# Nanobody mutations against a VapC family toxin

The target is a type II toxin-antitoxin system VapC family toxin from a Chloroflexia bacterium.

Target sequence: MRTLLDTCVISEMKRSDANPLVRAAVAQRGQDNLFVSAISLGEIQIGISLLPAGRRRMELERWFPDVVKGYADHILPIDLDTALIWGNLSARPQFRGRHRLSVDLLIAATALNHGMSVMTRNTKDFADTGVMLIDPWQGID

Starting nanobody, numbered sequentially along the chain: QVQLQESGGGLVQPGGSLRLSCAASGSNSRMGNAGWYRQPPGKQREWVATINIFGKTFYADSVKGRFAISRDNAKNTVYLQMNDLKPEDTAVYYCNAFINNRESWGQGTQVTVSS

The predicted pose of the binder on its target:
């Protein structure tokens, strides 16, 4: 099944000590079925830009272009259809005025537009969006 | 229980057409996003086409312009119209859909394109 990886999964896969269940769940999908949102890549860039100059920042700055290159045309943009789905989600009473969820709702809207599942640890943040969720830390649901 | 049932497979000559159907059984079923995958002989299952809950369609490059996915919400059915079939389209075709917010797969239907 075609699967959109949330930011937390992308970050976990960088780690040398990545959770074996997460690594297995990602591998089971197959590379051709793995997608990322441009917004998730933007979140990673925020994290890098907030770091002070130093070894950790330089390590991430070397790593991040490889992630972008590795996903290539599997990086999904926020197009008009996604933005309109995001607007409809954001107007629902349970999401209205909750700015901290705006990124999660953009990821959900991307998955809904493309008919994909979302792989994430933060399944409660996607509740009531109508997107199918996979929590690889707890196994396949 | 809700199940997906594919139909419409068979043997055709190159250049021919087939229409696959995938119906959700059960009076309380509600089909969400739906799609078709295929498994060619000796290869892994690959994505073919998707139709989202808004009716927007997506296709693998190998089938663009030849295949058309559609849905009939009143019948809880998704279709795959396959035109200009080629030998490389030979595979078991699987329907995949979200039924009552759960992922479901059909049993598969064989499509064979042979001269």
């Amino acid at each position: 099944m075609r699967t959109l990886l949330d930011t937390c999964v992308i970050s976990e896969m960088k780690r040398s000590d990545a959770n074996p269940l997460v690594r297995a769940a990602v591998a089971q999908r197959g590379q051709d079925n793995l997608f990322v949102s441009a917004i998730s890549l933007g979140e990673i860039q925020i994290g890098i830009s907030l770091l002070p100059a130093g070894r950790r920042r330089m390590e991430l700055e070397r790593w991040f272009p490889d992630v972008v290159k590795g996903y290539a045309d599997h990086i999904l943009p926020i197009d008009l259809d996604t933005a309109l789905i995001w607007g409809n989600l954001s107007a629902r009473p349970q999401f209205r005025g909750r700015h901290r969820l705006s990124v999660d709702l953009l990821i959900a809207a991307t998955a809904l537009n493309h008919g994909m599942s979302v792989m994430t640890r933060n399944t409660k943040d996607f509740a009531d969006t109508g997107v199918m969720l996979i929590d690889p830390w707890q196994g396949i649901d | 229980q809700v199940q997906l049932q594919e139909s419409g497979g068979g043997l055709v000559q190159p250049g021919g057409s087939l229409r696959l159907s995938c119906a959700a059984s059960g009076s309380n079923s509600r089909m969400g996003n739906a799609g078709w995958y295929r498994q060619p002989p000796g290869k892994q299952r690959e994505w073919v086409a998707t139709i989202n809950i808004f009716g927007k369609t997506f296709y693998a490059d190998s089938v663009k312009g030849r295949f058309a996915i559609s849905r009939d919400n009143a019948k809880n059915t998704v279709y795959l119209q396959m035109n200009d079939l080629k030998p490389e389209d030979t595979a078991v075709y699987y329907c995949n859909a979200f039924i009552n917010n759960r992922e479901s797969w059909g049993q598969g239907t064989q499509v064979t394109v042979s001269s």

None of these binders has been made or assayed, so every structure and binding effect is a prediction.

## Lys56→Phe

Problem: The binder's Lys56, in CDR2, forms salt bridges with the target's Asp79 and Asp81 and a hydrogen bond to Asn113. How does phenylalanine fare here?

Solution: The mutant ranks far lower than the starting design, which is kept. No reliable binding mode emerges, probably because a nonpolar ring offers neither a charge nor a hydrogen bond donor.

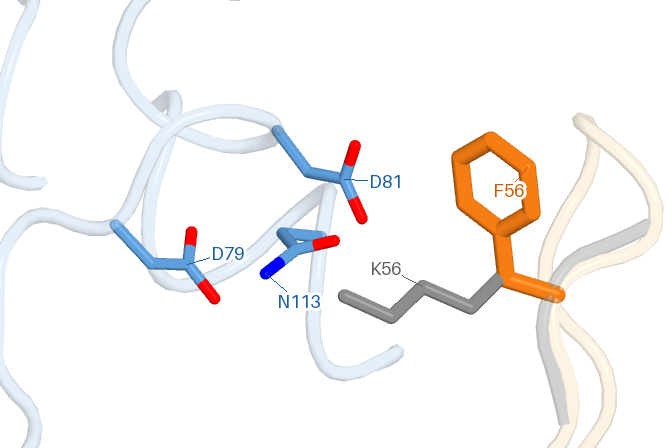
Lys56→Phe overlaid on the earlier pose near Asp79, Asp81 and Asn113, with the old side chain gray, the new one orange and target residues blue. Throughout, dashed lines are the polar contacts of just the one model drawn; the text goes by what most predictions agree on, which may be fewer bonds.

## Phe54→Tyr

Problem: Phe54, in CDR2, rests against Ile85 on a target helix. What does adding a hydroxyl do?

Solution: The calculation favors this mutant, making it the best design so far. Tyr54 touches the target's Leu112 as well as Ile85, and the binder's Thr50 now meets target Gly115. Slightly broader packing may explain the gain.

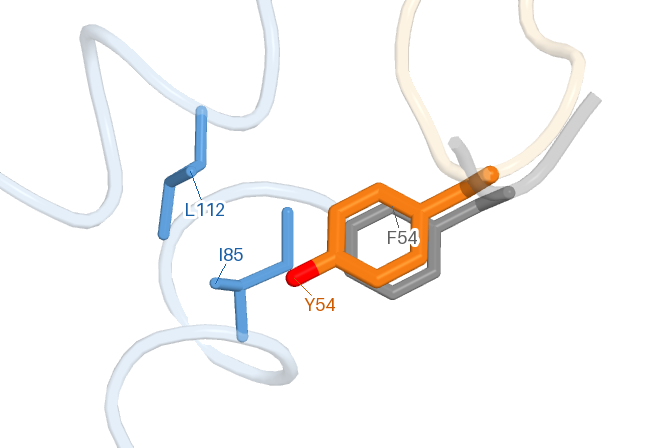
Phe54→Tyr beside the target's Ile85 and Leu112.

## Asn52→Thr

Problem: Asn52, in CDR2, hydrogen-bonds to the backbone of the target's Asn113. Can threonine stand in?

Solution: Predicted binding is much weaker, and Asn52 stays. The mutant cannot be placed with confidence. Threonine is polar, but its shorter, branched side chain may not reach that backbone.

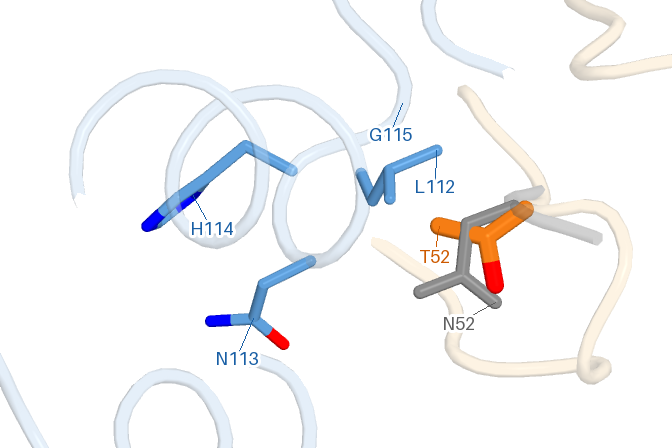
Asn52→Thr overlaid on the earlier pose near target Leu112, Asn113, His114 and Gly115.

## Phe58→Ile

Problem: Phe58, in CDR2, lies against Asn113 and His114 on a target helix. How does isoleucine compare?

Solution: It ranks far worse, so Phe58 is retained. The pose becomes uncertain, suggesting that this surface needs a broad, flat ring and that hydrophobicity alone is insufficient.

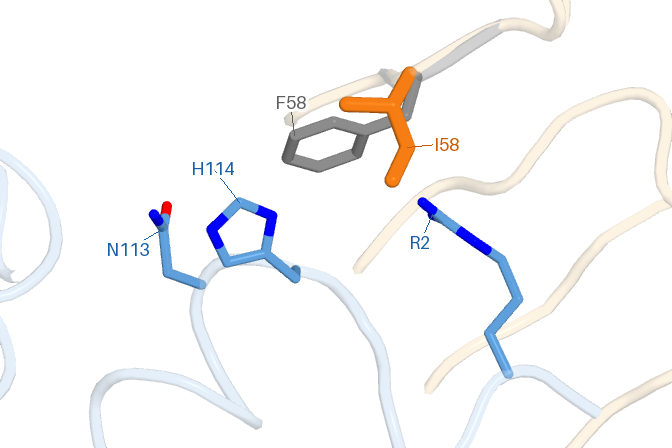
Phe58→Ile overlaid on the earlier pose near target Arg2, Asn113 and His114.

## Asn33→Pro

Problem: Asn33, in CDR1, touches Gly115 in a target loop. What follows from putting proline here?

Solution: The result is a predicted gain, and Pro33 joins Tyr54 in the best design so far. Proline keeps the Gly115 contact and adds one with target Met132. Its compact, nonpolar ring may suit this patch, and it may also stiffen the binder's backbone.

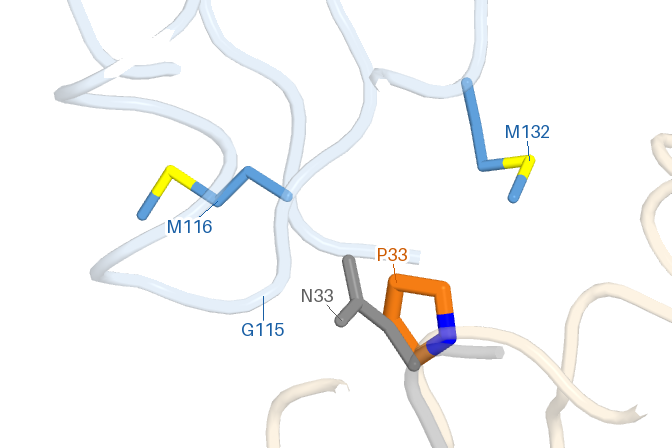
Asn33→Pro beside the target's Gly115, Met116 and Met132.

## Asn52→Thr with Pro33 present

Problem: The binder's Asn52 now hydrogen-bonds to the backbone of both Leu112 and Asn113 on the target. How does threonine do in this setting?

Solution: Again it is strongly disfavored by the calculation and is dropped. No dependable pose appears, so the need for asparagine's amide seems to persist.

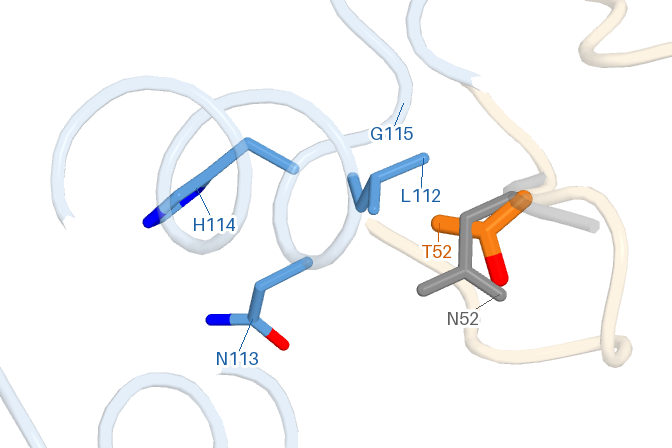
Asn52→Thr overlaid on the earlier pose, with target Leu112, Asn113, His114 and Gly115.

## Phe98→Asp

Problem: Phe98, in CDR3, contacts the target's Met1, Ser117 and Met132. What happens with a small acidic residue in its place?

Solution: The mutant ranks higher and becomes the best design so far, carrying Pro33, Tyr54 and Asp98. Asp98 touches only Met132. The binder's Glu103 gains contact with that methionine, while Pro33 and Asn101 lose their packing against it. Removing the ring may let CDR3 settle differently, but the contacts do not clearly explain the gain.

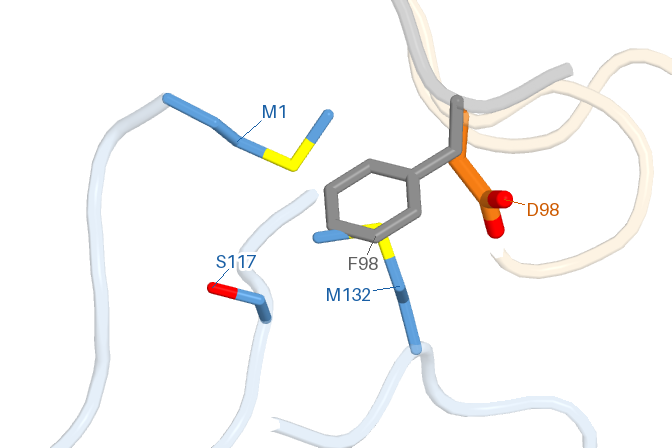
Phe98→Asp beside the target's Met1, Ser117 and Met132.

## Lys56→Asn

Problem: The binder's Lys56 now pairs with target Asp81 and hydrogen-bonds to Asn113. How does a neutral amide perform?

Solution: A large predicted loss leaves Lys56 in place. Asn56 makes no lasting contact with the target. Taken with the phenylalanine mutant, this suggests that lysine's reach and positive charge are what suit the site.

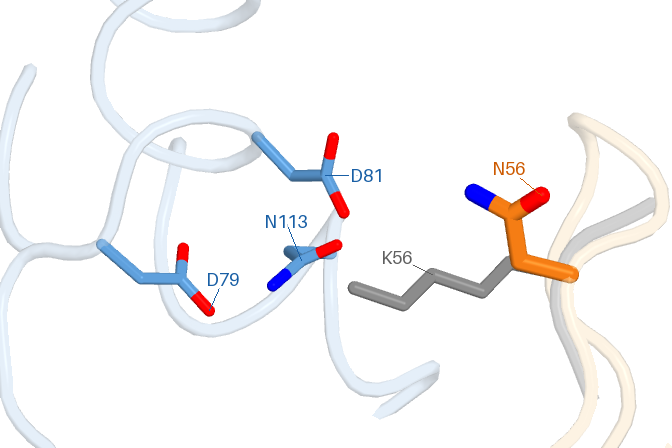
Lys56→Asn beside the target's Asp79, Asp81 and Asn113.

## Tyr54→Phe

Problem: The binder's Tyr54 covers target Ile85 and Leu112. What does restoring phenylalanine do, with Pro33 and Asp98 present?

Solution: The ranking is essentially unchanged, and Tyr54 is kept. Phe54 touches only Ile85. The ring therefore seems to do most of the work, and tyrosine's earlier advantage may depend on the rest of the design.

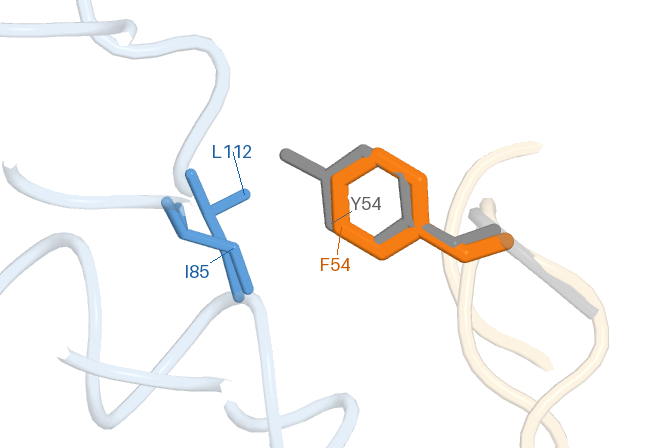
Tyr54→Phe beside the target's Ile85 and Leu112.

## Tyr54→His

Problem: Can histidine take over Tyr54's contacts with the target's Ile85 and Leu112?

Solution: This mutant ranks far below the best design so far and is discarded. Its placement is unreliable, perhaps because a smaller, more polar ring is a poor partner for two aliphatic side chains.

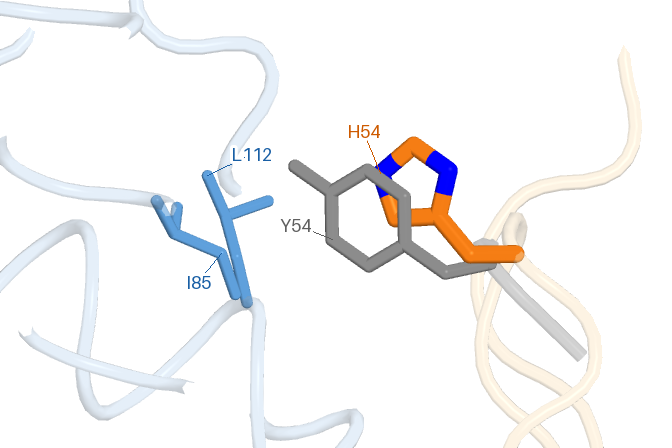
Tyr54→His overlaid on the earlier pose near target Ile85 and Leu112.

## Asn52→Ile

Problem: The binder's Asn52 hydrogen-bonds to the backbone of target Asn113. How does isoleucine fare there?

Solution: The calculation strongly disfavors it, so Asn52 remains. No convincing pose is found. Isoleucine's side chain cannot form hydrogen bonds and, like threonine's, branches close to the main chain, which may crowd the site.

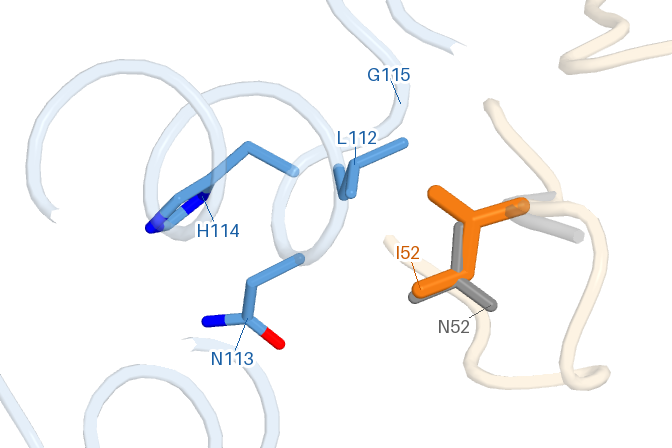
Asn52→Ile overlaid on the earlier pose near target Leu112, Asn113, His114 and Gly115.

## Phe58→Ser

Problem: What happens when Phe58, lying against target Asn113 and His114, becomes a small polar serine?

Solution: Predicted binding is far weaker, and the mutation is set aside. The binder has no well-defined position. Although both target residues are polar, a hydroxyl apparently cannot replace the surface that the ring supplies.

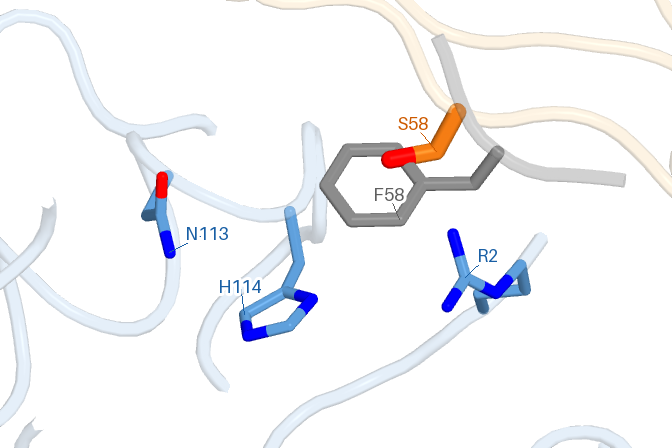
Phe58→Ser beside the target's Arg2, Asn113 and His114.

## Asn101→Asp

Problem: Asn101, in CDR3, only grazes the target's Gly130 and Met132. What does a negative charge do here?

Solution: The mutant ranks about level with the best design so far, which is kept. Asp101 just brushes Met132. This position probably lies too near the rim for the charge to matter.

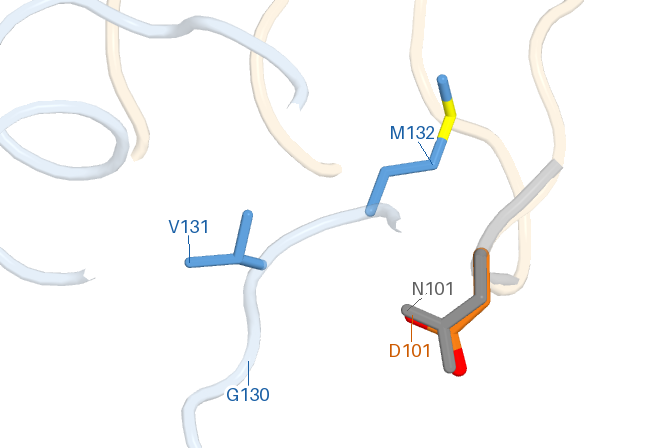
Asn101→Asp beside the target's Gly130, Val131 and Met132.

## Tyr54→Leu

Problem: Tyr54 sits against the target's Ile85 and Leu112. How does an aliphatic leucine compare?

Solution: It brings a large predicted loss, and Tyr54 stays. The modelled pose is not trustworthy. Since phenylalanine serves here while histidine and leucine do not, the patch seems to need a six-membered aromatic ring.

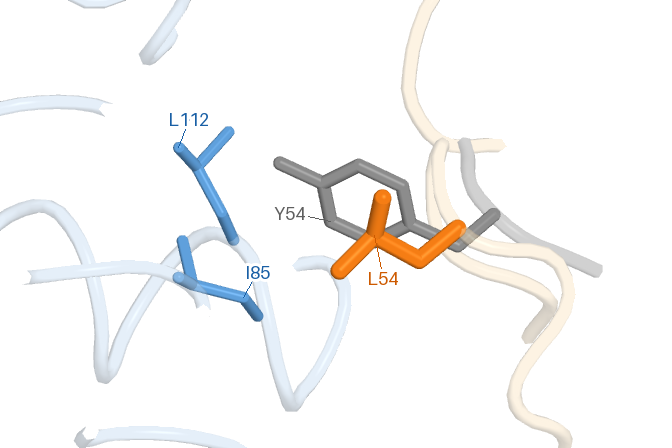
Tyr54→Leu beside the target's Ile85 and Leu112.

## Ile53→Asn

Problem: Ile53, in CDR2, makes only glancing contact with target Leu112. What is the effect of asparagine?

Solution: The mutant ranks much worse, so Ile53 is retained. Asn53 has no persistent target contact. Losing so light a touch hardly explains the drop, and isoleucine may instead help shape the loop that presents Asn52 and Tyr54.

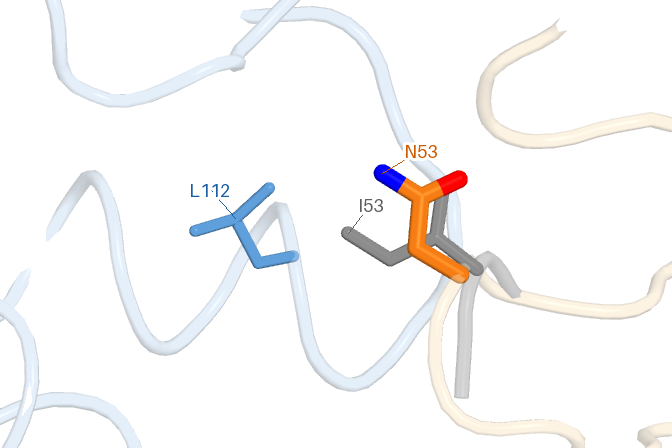
Ile53→Asn beside the target's Leu112.

## Phe58→Gly

Problem: Phe58 packs against the target's Asn113 and His114. What results from removing its side chain?

Solution: Glycine ranks far lower, and Phe58 is kept. As with isoleucine and serine, no credible pose emerges. The missing ring is the likely cause, possibly compounded by a more flexible backbone.

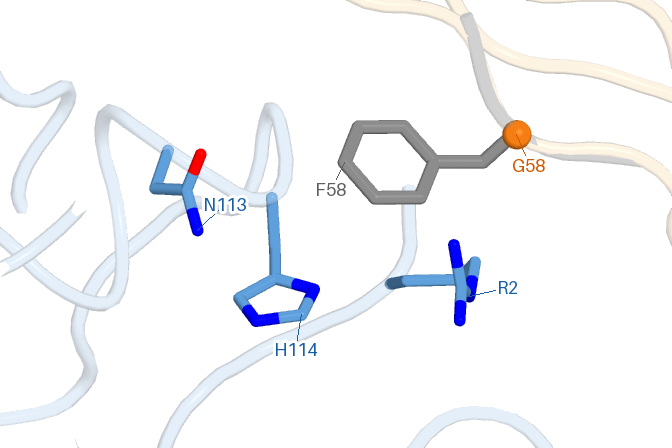
Phe58→Gly overlaid on the earlier pose near target Arg2, Asn113 and His114.

## The resulting design

The best design overall combines Asn33→Pro, Phe54→Tyr and Phe98→Asp. It ranks far higher than the starting nanobody, and its interface is predicted with confidence.

Final sequence: QVQLQESGGGLVQPGGSLRLSCAASGSNSRMGPAGWYRQPPGKQREWVATINIYGKTFYADSVKGRFAISRDNAKNTVYLQMNDLKPEDTAVYYCNADINNRESWGQGTQVTVSS

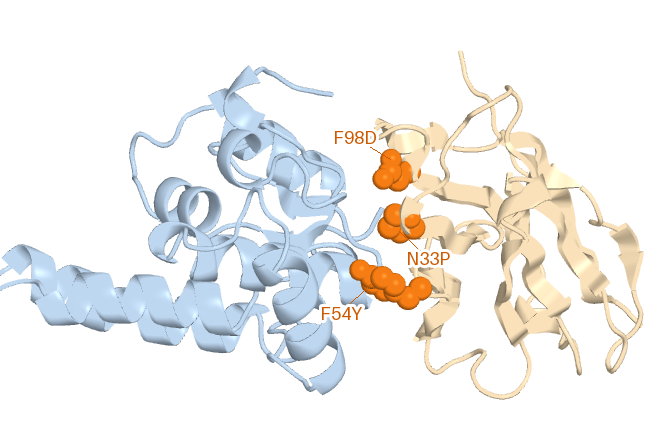
The whole final complex, with the target pale blue, the binder pale orange and side chains that differ from the start as orange spheres.

## What this target wants from a binder

The predictions favor a CDR2 closely fitted around the target's Leu112, Asn113 and His114. On the binder, that means asparagine at 52 to bond with the Asn113 backbone, tyrosine or phenylalanine at 54 against Ile85, lysine at 56 to reach Asp81 and Asn113, and phenylalanine at 58 over Asn113 and His114. Isoleucine is favored at 53 despite its slight contact.

Beyond this core, the calculation prefers proline to asparagine at binder position 33, against Gly115, and aspartate to phenylalanine at 98, against Met132. Position 101 accepts asparagine or aspartate. Other modelled contacts involve positions never mutated: the framework's Tyr37 and Trp47 meet the target's N-terminal residues, Thr50 touches Gly115, Asn96 touches Met1, and Glu103 contacts Met1 and Met132 and forms a salt bridge with Arg29.

The predictions argue against branched threonine or isoleucine at 52, asparagine at 53, histidine or leucine at 54, and losing either the charge at 56 or the ring at 58.